Nanobody replacements against a peptidase inhibitor family I36 protein

The target is a peptidase inhibitor family I36 protein from the Terrabacteria group.

Target sequence: MNGILKKAVVGASMLAGIGIGLAAPAGASFSECDASRVCMWGNNDYNWLIGERASGGGLVNLTGDGNNQMDSWGNRTTRNAAGYGSTGGGGDCQTFQAGERDDNVASWNSDEVTSWKTNGGC

Starting nanobody binder, numbered sequentially along the chain: QVQLQESGGGLVQAGGSLRLSCKASGITLSEVDTTWYRQAPGKERELVALILDDGHADTVDSVKGRFTISRDNVQNTVYLEMNNLKPEDTAVYYCNAWDPRIKTHYWGQGTQVTVSS

Predicted starting complex, target first:
């Protein structure tokens, strides 16, 4: 079941096979976030996708290399989402406003997301 | 100077239709993310519809099938077409543009929609 074509992560599964576009990506870009998804990247400028989820999901903890790395995000949905500085929705909260994106979160919020949800903001 | 100006509100009977406009100057709406919000008296402002720079458009469930958002890039205007209006749609409607390049919101002053039963 290789249901993921080009996207890592959430929901359907990971990419399989060599898609035509695996030659040097033009760099990470906001377009990695599919319509109707909330996405987080570990570097500024939508570089290094570390999370992508449909709206309506409850809290999950980030695990692995993406944990505490978020520097940019996008919310292509009609519902707010939120990132939290600690597991299980603990710590400081930052709202990912519906229909917005941020290519370089403030240094205060940089590398601070350990859990997140897509079913509401802070 | 960036300006967003809403228009097209008014008084309408339930079941009626209105078309709101959000005309922009000083920014190009096809380069930013645009959202319609509404606020009824005594309630919090709520998102109604969005249209993103790439043309992706969506509406919240409570108005799905009745409201449509669109953008005219020549007129630099975003529209909210509202059909089958209900008294619960009564609110001030606000246009918001989010420019992620400079991390700035722009808001219009709002246009009143009143739906009588």
């Amino acid at each position: 079941m290789n249901g993921i074509l080009k996207k890592a992560v959430v929901g359907a599964s990971m990419l399989a096979g060599i898609g035509i576009g695996l030659a040097a990506p033009a760099g990470a870009s906001f377009s990695e976030c599919d319509a109707s998804r909330v996405c987080m990247w570990g570097n500024n400028d939508y570089n290094w996708l570390i999370g992508e989820r449909a709206s309506g999901g409850g809290l999950v903890n980030l695990t692995g290399d993406g944990n505490n790395q978020m520097d940019s995000w996008g919310n292509r949905t009609t519902r707010n989402a939120a990132g939290y500085g600690s597991t299980g929705g603990g710590g400081d909260c930052q709202t990912f406003q519906a229909g917005e994106r941020d290519d370089n979160v403030a240094s205060w919020n940089s590398d601070e997301v350990t859990s997140w949800k897509t079913n509401g903001g802070c | 100077q960036v300006q967003l100006q809403e228009s097209g509100g008014g008084l309408v009977q339930a079941g009626g239709s209105l078309r709101l406009s959000c005309k922009a100057s000083g920014i190009t709406l096809s380069e930013v993310d645009t959202t319609w919000y509404r606020q009824a008296p005594g309630k919090e402002r709520e998102l109604v519809a969005l249209i993103l720079d790439d043309g992706h458009a969506d509406t919240v469930d409570s108005v799905k099938g009745r409201f449509t958002i669109s953008r005219d890039n020549v007129q630099n205007t975003v529209y909210l077409e509202m059909n089958n209006l209900k008294p619960e749609d009564t609110a001030v409607y606000y246009c918001n543009a989010w420019d992620p390049r400079i991390k700035t919101h722009y808001w219009g002053q709002g246009t009143q929609v009143t739906v009588s039963s």

Every structure and outcome here comes from computation, not from measurement.

Q: The first step puts glutamine in place of the binder's Asp54, a CDR2 residue that forms a salt bridge with target Arg76. How does the design fare?

A: It scores far above the start and becomes the current lead. Gln54 has no lasting contact, and the binder shifts. Its Asp33 switches salt bridges from target Arg101 to Arg76, its Tyr37 hydrogen-bonds to target Glu100, and its Leu50 reaches target Thr77. Binder Leu52 and Asp53 lose target Gly99 and Arg101, respectively. The gain probably reflects this rearrangement.

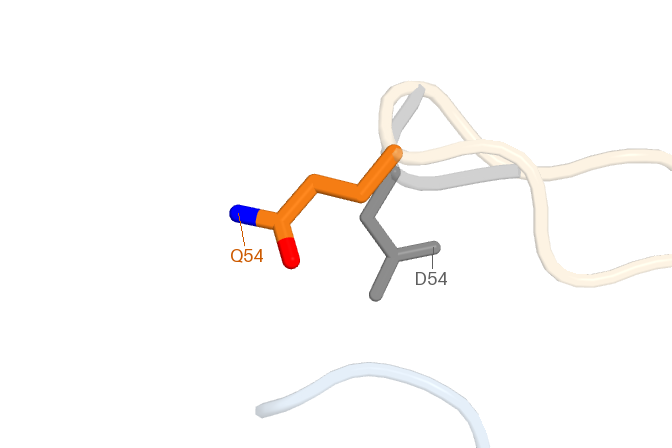
Glutamine in place of binder Asp54, with old side chains gray, new ones orange and target residues blue, though none is near enough to appear here. Only one of the repeated predictions is pictured each time, with dashes for its possible hydrogen bonds; the description keeps to bonds found in a majority of the models.

Q: Binder Leu50 rests against target Thr77 and Thr78. In CDR3, Trp98 touches target Phe30 and Arg101, and Pro100 also meets Phe30. What follows from aspartate in place of Leu50, isoleucine in place of Trp98 and serine in place of Pro100?

A: The calculation strongly disfavors the variant and cannot place it reliably. Lost nonpolar packing is a plausible cause.

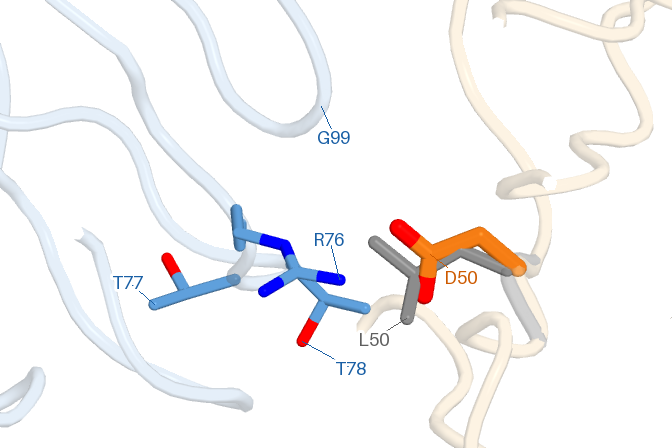
Aspartate in place of binder Leu50, near target Arg76, Thr77, Thr78 and Gly99.

Q: What about tyrosine in place of binder Trp98 and phenylalanine in place of Pro100, both beside target Phe30, plus asparagine in place of Asp33, the CDR1 partner of target Arg76?

A: This combination outperforms in silico and becomes the current lead. The binder shifts again: Asn33 hydrogen-bonds to the backbone of target Gly99, Tyr98 lies against target Glu100 and bonds to the Arg101 backbone, and Phe100 leans on that arginine. Binder His56 gains target Ala35 and binder Lys103 pairs with target Asp102, while the binder's Tyr37, Leu47 and Leu50 lose target Glu100, Ala98 and Thr77, respectively. The new residues may together suit the target's Gly99 to Asp102 strand.

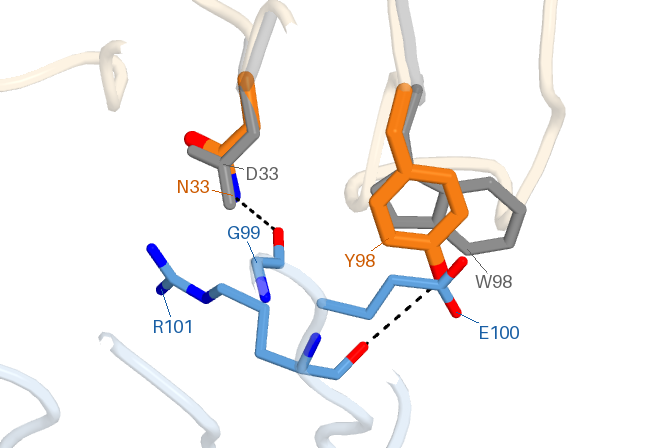
Tyrosine in place of binder Trp98 and asparagine in place of Asp33, with target Gly99, Glu100 and Arg101.

Q: The binder's Tyr98 and Phe100 both contact target Arg101. What happens with glutamate in place of Tyr98 and aspartate in place of Phe100?

A: The variant is predicted to bind far worse, with no dependable arrangement. Acids can pair with arginine, but these remove aromatic surface and may be repelled by target Glu100.

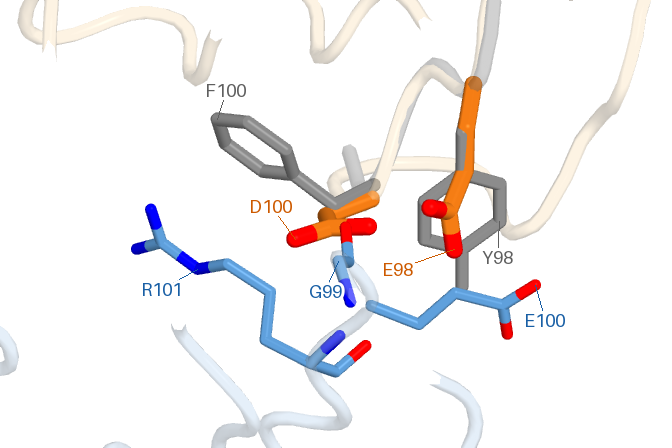
Glutamate in place of binder Tyr98 and aspartate in place of Phe100, with target Gly99, Glu100 and Arg101.

Q: In CDR2, Leu50 and Asp58 touch target Thr78, while Gln54 grazes target Phe30 and Arg76. How do isoleucine in place of Leu50, arginine in place of Gln54 and glutamate in place of Asp58 fare?

A: Together they score far below the current lead. Ile50 meets target Thr77 and Thr78, Glu58 keeps Thr78 and hydrogen-bonds to target Ser36, and Arg54 finds no stable partner. These contacts do not explain the drop.

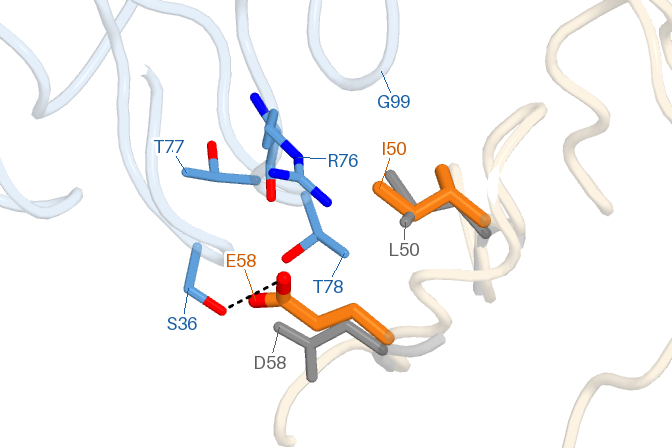
Isoleucine in place of binder Leu50 and glutamate in place of Asp58, near target Ser36, Thr77 and Thr78.

Q: Binder Asn33 bonds to the backbone of target Gly99. Binder His56 touches target Ala35 and bonds to the Arg76 backbone. What comes of histidine in place of Asn33 and tyrosine in place of His56?

A: The pair underperforms in silico. His33 keeps the Gly99 bond and adds target Arg101. Tyr56 touches target Ala35 and Ser36 and trades the backbone bond for one to Ser36, possibly a poor exchange.

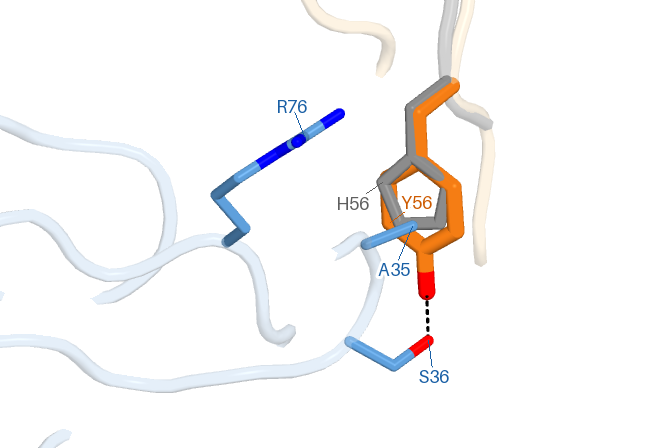
Tyrosine in place of binder His56, with target Ala35, Ser36 and Arg76.

Q: What does tyrosine in place of binder His56, beside target Ala35 and Arg76, do alone?

A: It also scores below the current lead. Tyr56 makes the same trade, suggesting that the smaller histidine fits better between these target loops.

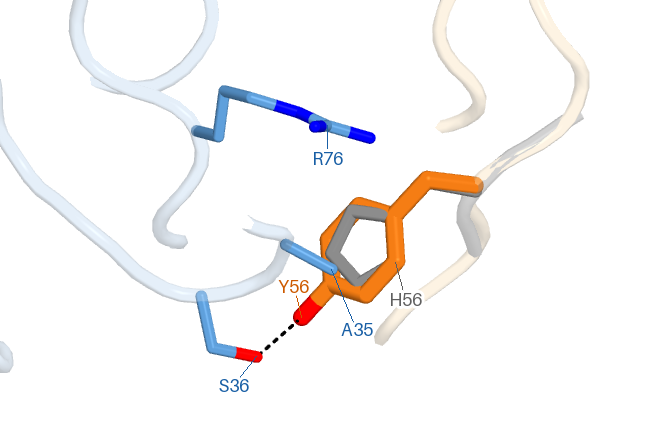
Target Ala35, Ser36 and Arg76 around tyrosine in place of binder His56.

Q: Binder Leu50 contacts target Thr78, and binder Phe100 contacts target Arg101. How does the design respond to asparagine in place of Leu50 and tryptophan in place of Phe100?

A: Predicted binding is much worse, and no clear pose emerges. Added polarity at 50, added bulk at 100, or both could be responsible.

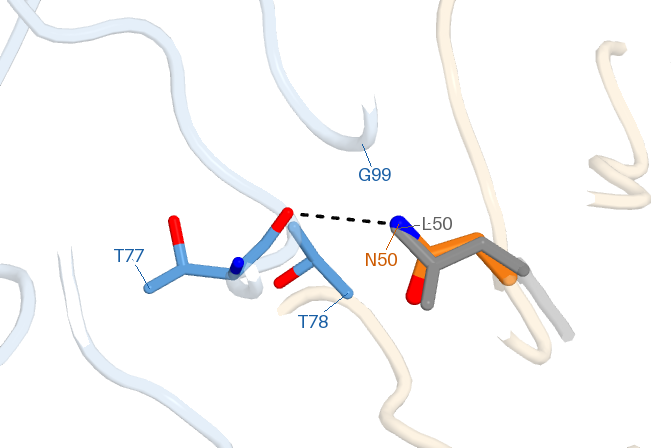
Asparagine in place of binder Leu50, with target Thr77, Thr78 and Gly99.

Q: This step puts glycine in place of binder Asn33, which bonds to the backbone of target Gly99. What is the result?

A: The variant scores about level with the current lead, which keeps Asn33. Gly33 has no consistent contact, but binder Leu52 gains target Gly99 and binder His56 settles against target Ser36 and Arg76, perhaps compensating.

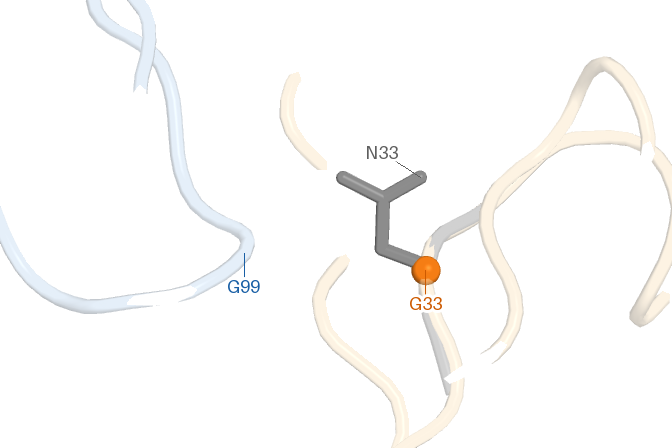
Glycine in place of binder Asn33, beside target Gly99.

Q: CDR3's Lys103 forms salt bridges with target Asp102 and Asp103 and bonds to the Asn104 backbone. Binder Leu52 and Phe100 touch target Arg76 and Arg101, respectively. What about tyrosine in place of both Leu52 and Lys103, with leucine in place of Phe100?

A: The set is heavily disfavored by the calculation, leaving its position uncertain. Losing the lysine's charge is a likely contributor, though this step does not isolate it.

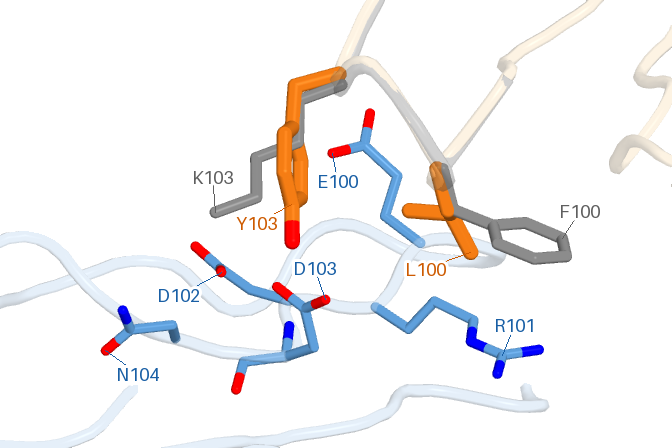
Tyrosine in place of binder Lys103 and leucine in place of Phe100, along target Glu100 to Asn104.

Q: Binder Leu50 and Asp58 meet target Thr78, and binder Tyr98 meets target Glu100 and Arg101. What follows from threonine in place of Leu50, leucine in place of Asp58 and arginine in place of Tyr98?

A: The design underperforms badly in silico and yields no trustworthy complex. Disturbing two contact patches may outweigh any attraction between the new arginine and target Glu100.

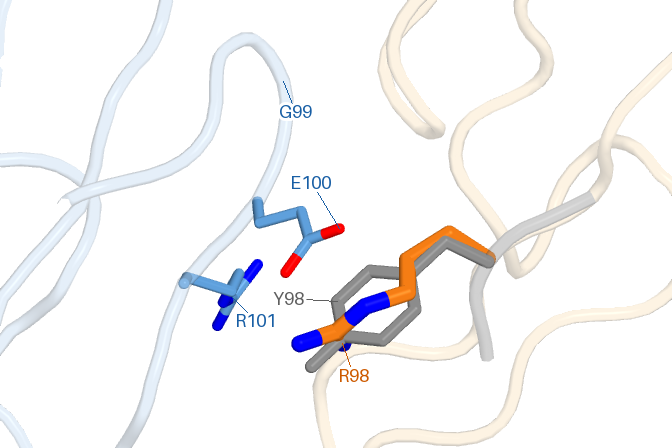
Arginine in place of binder Tyr98, with target Gly99, Glu100 and Arg101.

Q: How does asparagine in place of binder Asp58, which rests on target Thr78, fare alone?

A: It scores far below the current lead, without a reliable pose. The two side chains are similar in size, so the negative charge seems to matter, although Asp58 shows no salt bridge with the target to explain why.

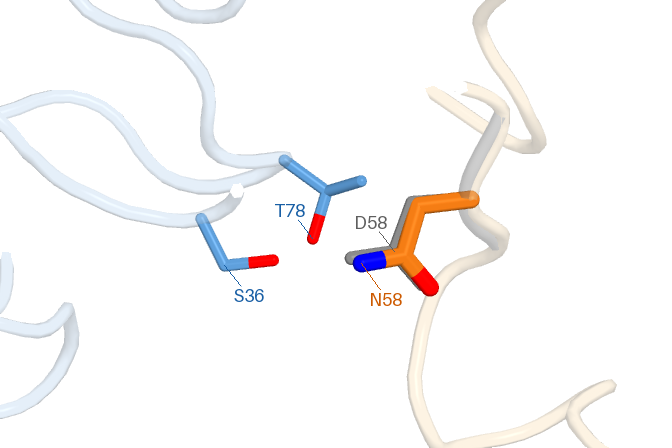
Asparagine in place of binder Asp58, with target Ser36 and Thr78.

Q: Binder Asn33 and Tyr98 bond to the target backbone, while binder Asp53 only brushes target Arg101. What happens with glutamine in place of both Asn33 and Asp53, and histidine in place of Tyr98?

A: Binding is predicted to be far worse, and the placement is unresolved. Altered side-chain lengths might spoil the backbone bonds, but the effects cannot be separated.

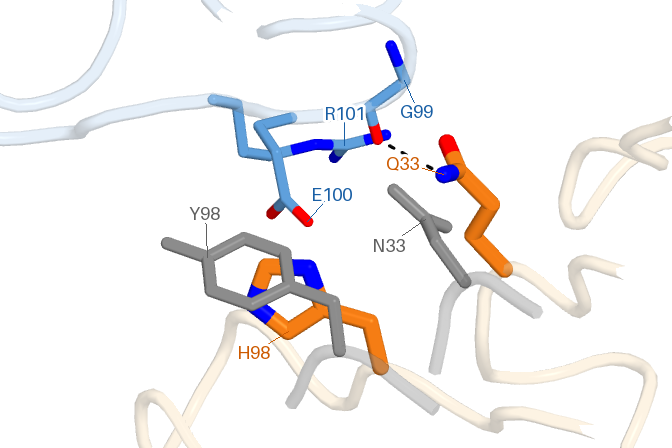
Histidine in place of binder Tyr98 and glutamine in place of Asn33, with target Gly99, Glu100 and Arg101.

Q: What comes of arginine in place of binder Asp53, at the edge of target Arg101, and alanine in place of binder Asp58, against target Thr78?

A: The calculation strongly disfavors the pair and finds no convincing pose. The acid at 58 is again missing, and the new arginine may repel target Arg101.

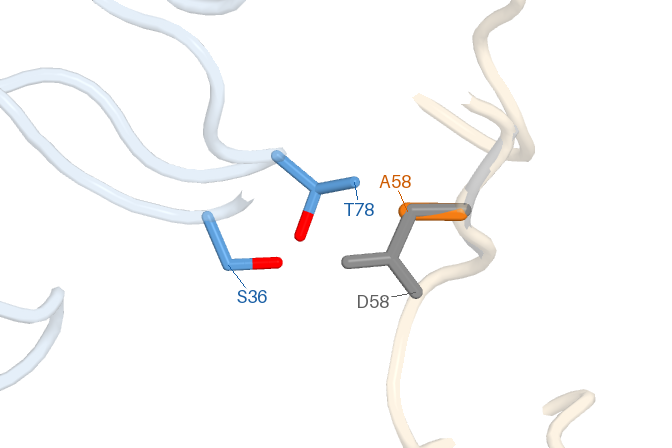
Alanine in place of binder Asp58, with target Ser36 and Thr78.

Q: Binder Lys103 engages target Asp102, Asp103 and Asn104. What does tyrosine in place of Lys103 do by itself?

A: This replacement scores far below the current lead, with no settled position on the target. A neutral ring cannot form salt bridges, so this acidic patch appears to need a positive partner.

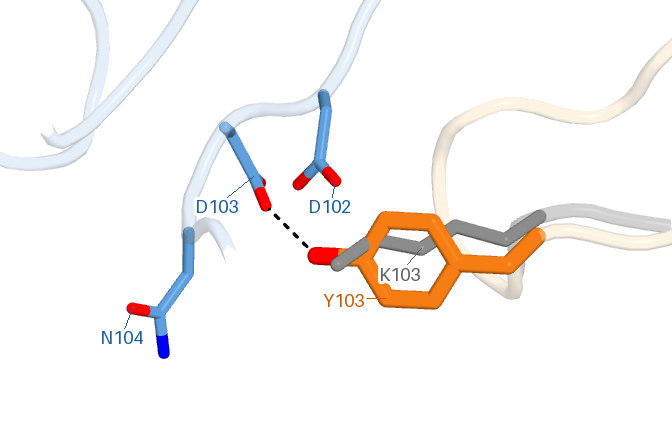
Tyrosine in place of binder Lys103, with target Asp102, Asp103 and Asn104.

Q: What about tryptophan in place of binder Tyr98, which lies on target Glu100 and bonds to the Arg101 backbone?

A: The two are roughly tied in silico, and Tyr98 stays. Tryptophan keeps the Glu100 contact without the hydrogen bond, suggesting that packing by a large ring matters more.

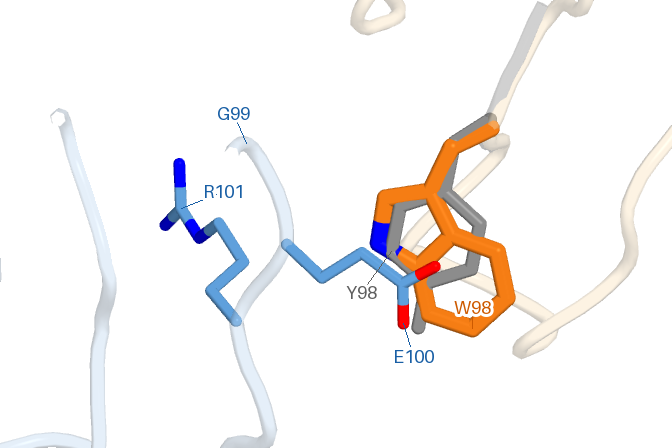
Tryptophan in place of binder Tyr98, with target Gly99, Glu100 and Arg101.

Q: Binder Asn33 bonds to target Gly99, and binder Lys103 pairs with target Asp102 and Asp103. How do tyrosine in place of Asn33 and leucine in place of Lys103 fare?

A: They underperform by a wide margin in silico, giving no credible pose. The lost charge is again a likely cause, though a bulky ring at 33 may contribute.

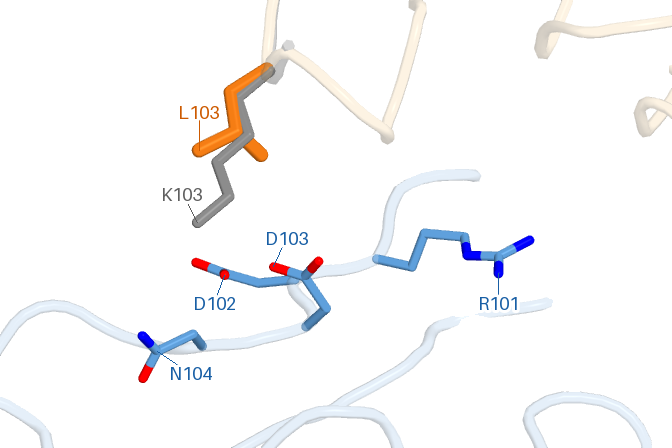
Leucine in place of binder Lys103, along target Arg101 to Asn104.

Q: What happens with serine in place of binder Phe100, whose ring lies against target Arg101?

A: The variant is predicted to bind much worse. Serine still touches Arg101 and even hydrogen-bonds to it, so a broad ring probably suits the arginine's flat end and long stem better than a small polar group does.

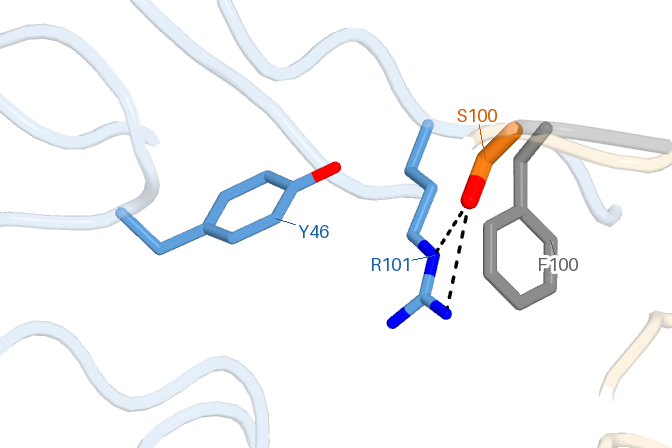
Serine in place of binder Phe100, with target Tyr46 and Arg101.

Q: Binder Gln54 skims target Phe30 and Arg76, and CDR3's Ile102 has no regular target contact. What follows from aspartate in place of Gln54 and valine in place of Ile102?

A: The pair is favored by the calculation and becomes the current lead. Asp54 regains its salt bridge with target Arg76, while Val102 has no stable contact. Since removing Asp54 helps in the first step, its value may depend on the surrounding residues, and valine could also contribute.

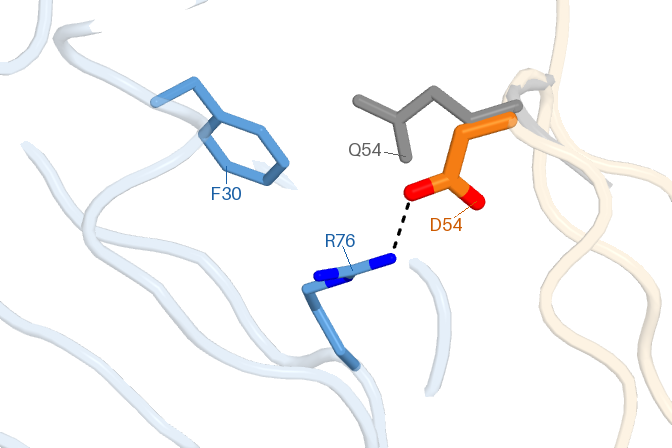
Aspartate in place of binder Gln54, with target Phe30 and Arg76.

This design is the best overall, scoring far above the start with a confidently predicted interface. It differs from the starting binder by Asn33, Tyr98, Phe100 and Val102.

Final sequence: QVQLQESGGGLVQAGGSLRLSCKASGITLSEVNTTWYRQAPGKERELVALILDDGHADTVDSVKGRFTISRDNVQNTVYLEMNNLKPEDTAVYYCNAYDFRVKTHYWGQGTQVTVSS

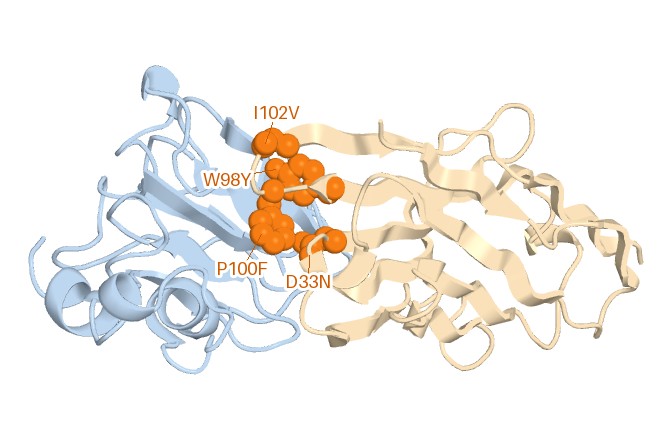
The final complex, with the target pale blue, the binder pale orange and side chains that differ from the start as orange spheres.

The predictions favor a binder whose CDR3 follows target Glu100 to Asn104. That means tyrosine or tryptophan at 98 against target Glu100, phenylalanine at 100 against target Arg101, and lysine at 103 for target Asp102 and Asp103. Binder His105, never varied, also bonds to Glu100.

Around target Thr78, they favor keeping binder Asp58 and probably Leu50, alongside the untested framework Leu47. Binder His56 suits target Ala35 and Ser36, while binder Leu52 and, in this setting, Asp54 meet target Arg76. Binder position 33 accepts asparagine or glycine. The calculations argue against neutralizing the binder's Asp58 or Lys103, putting serine at 100 or tyrosine at 56, or exchanging the rings at 98 and 100 for acids.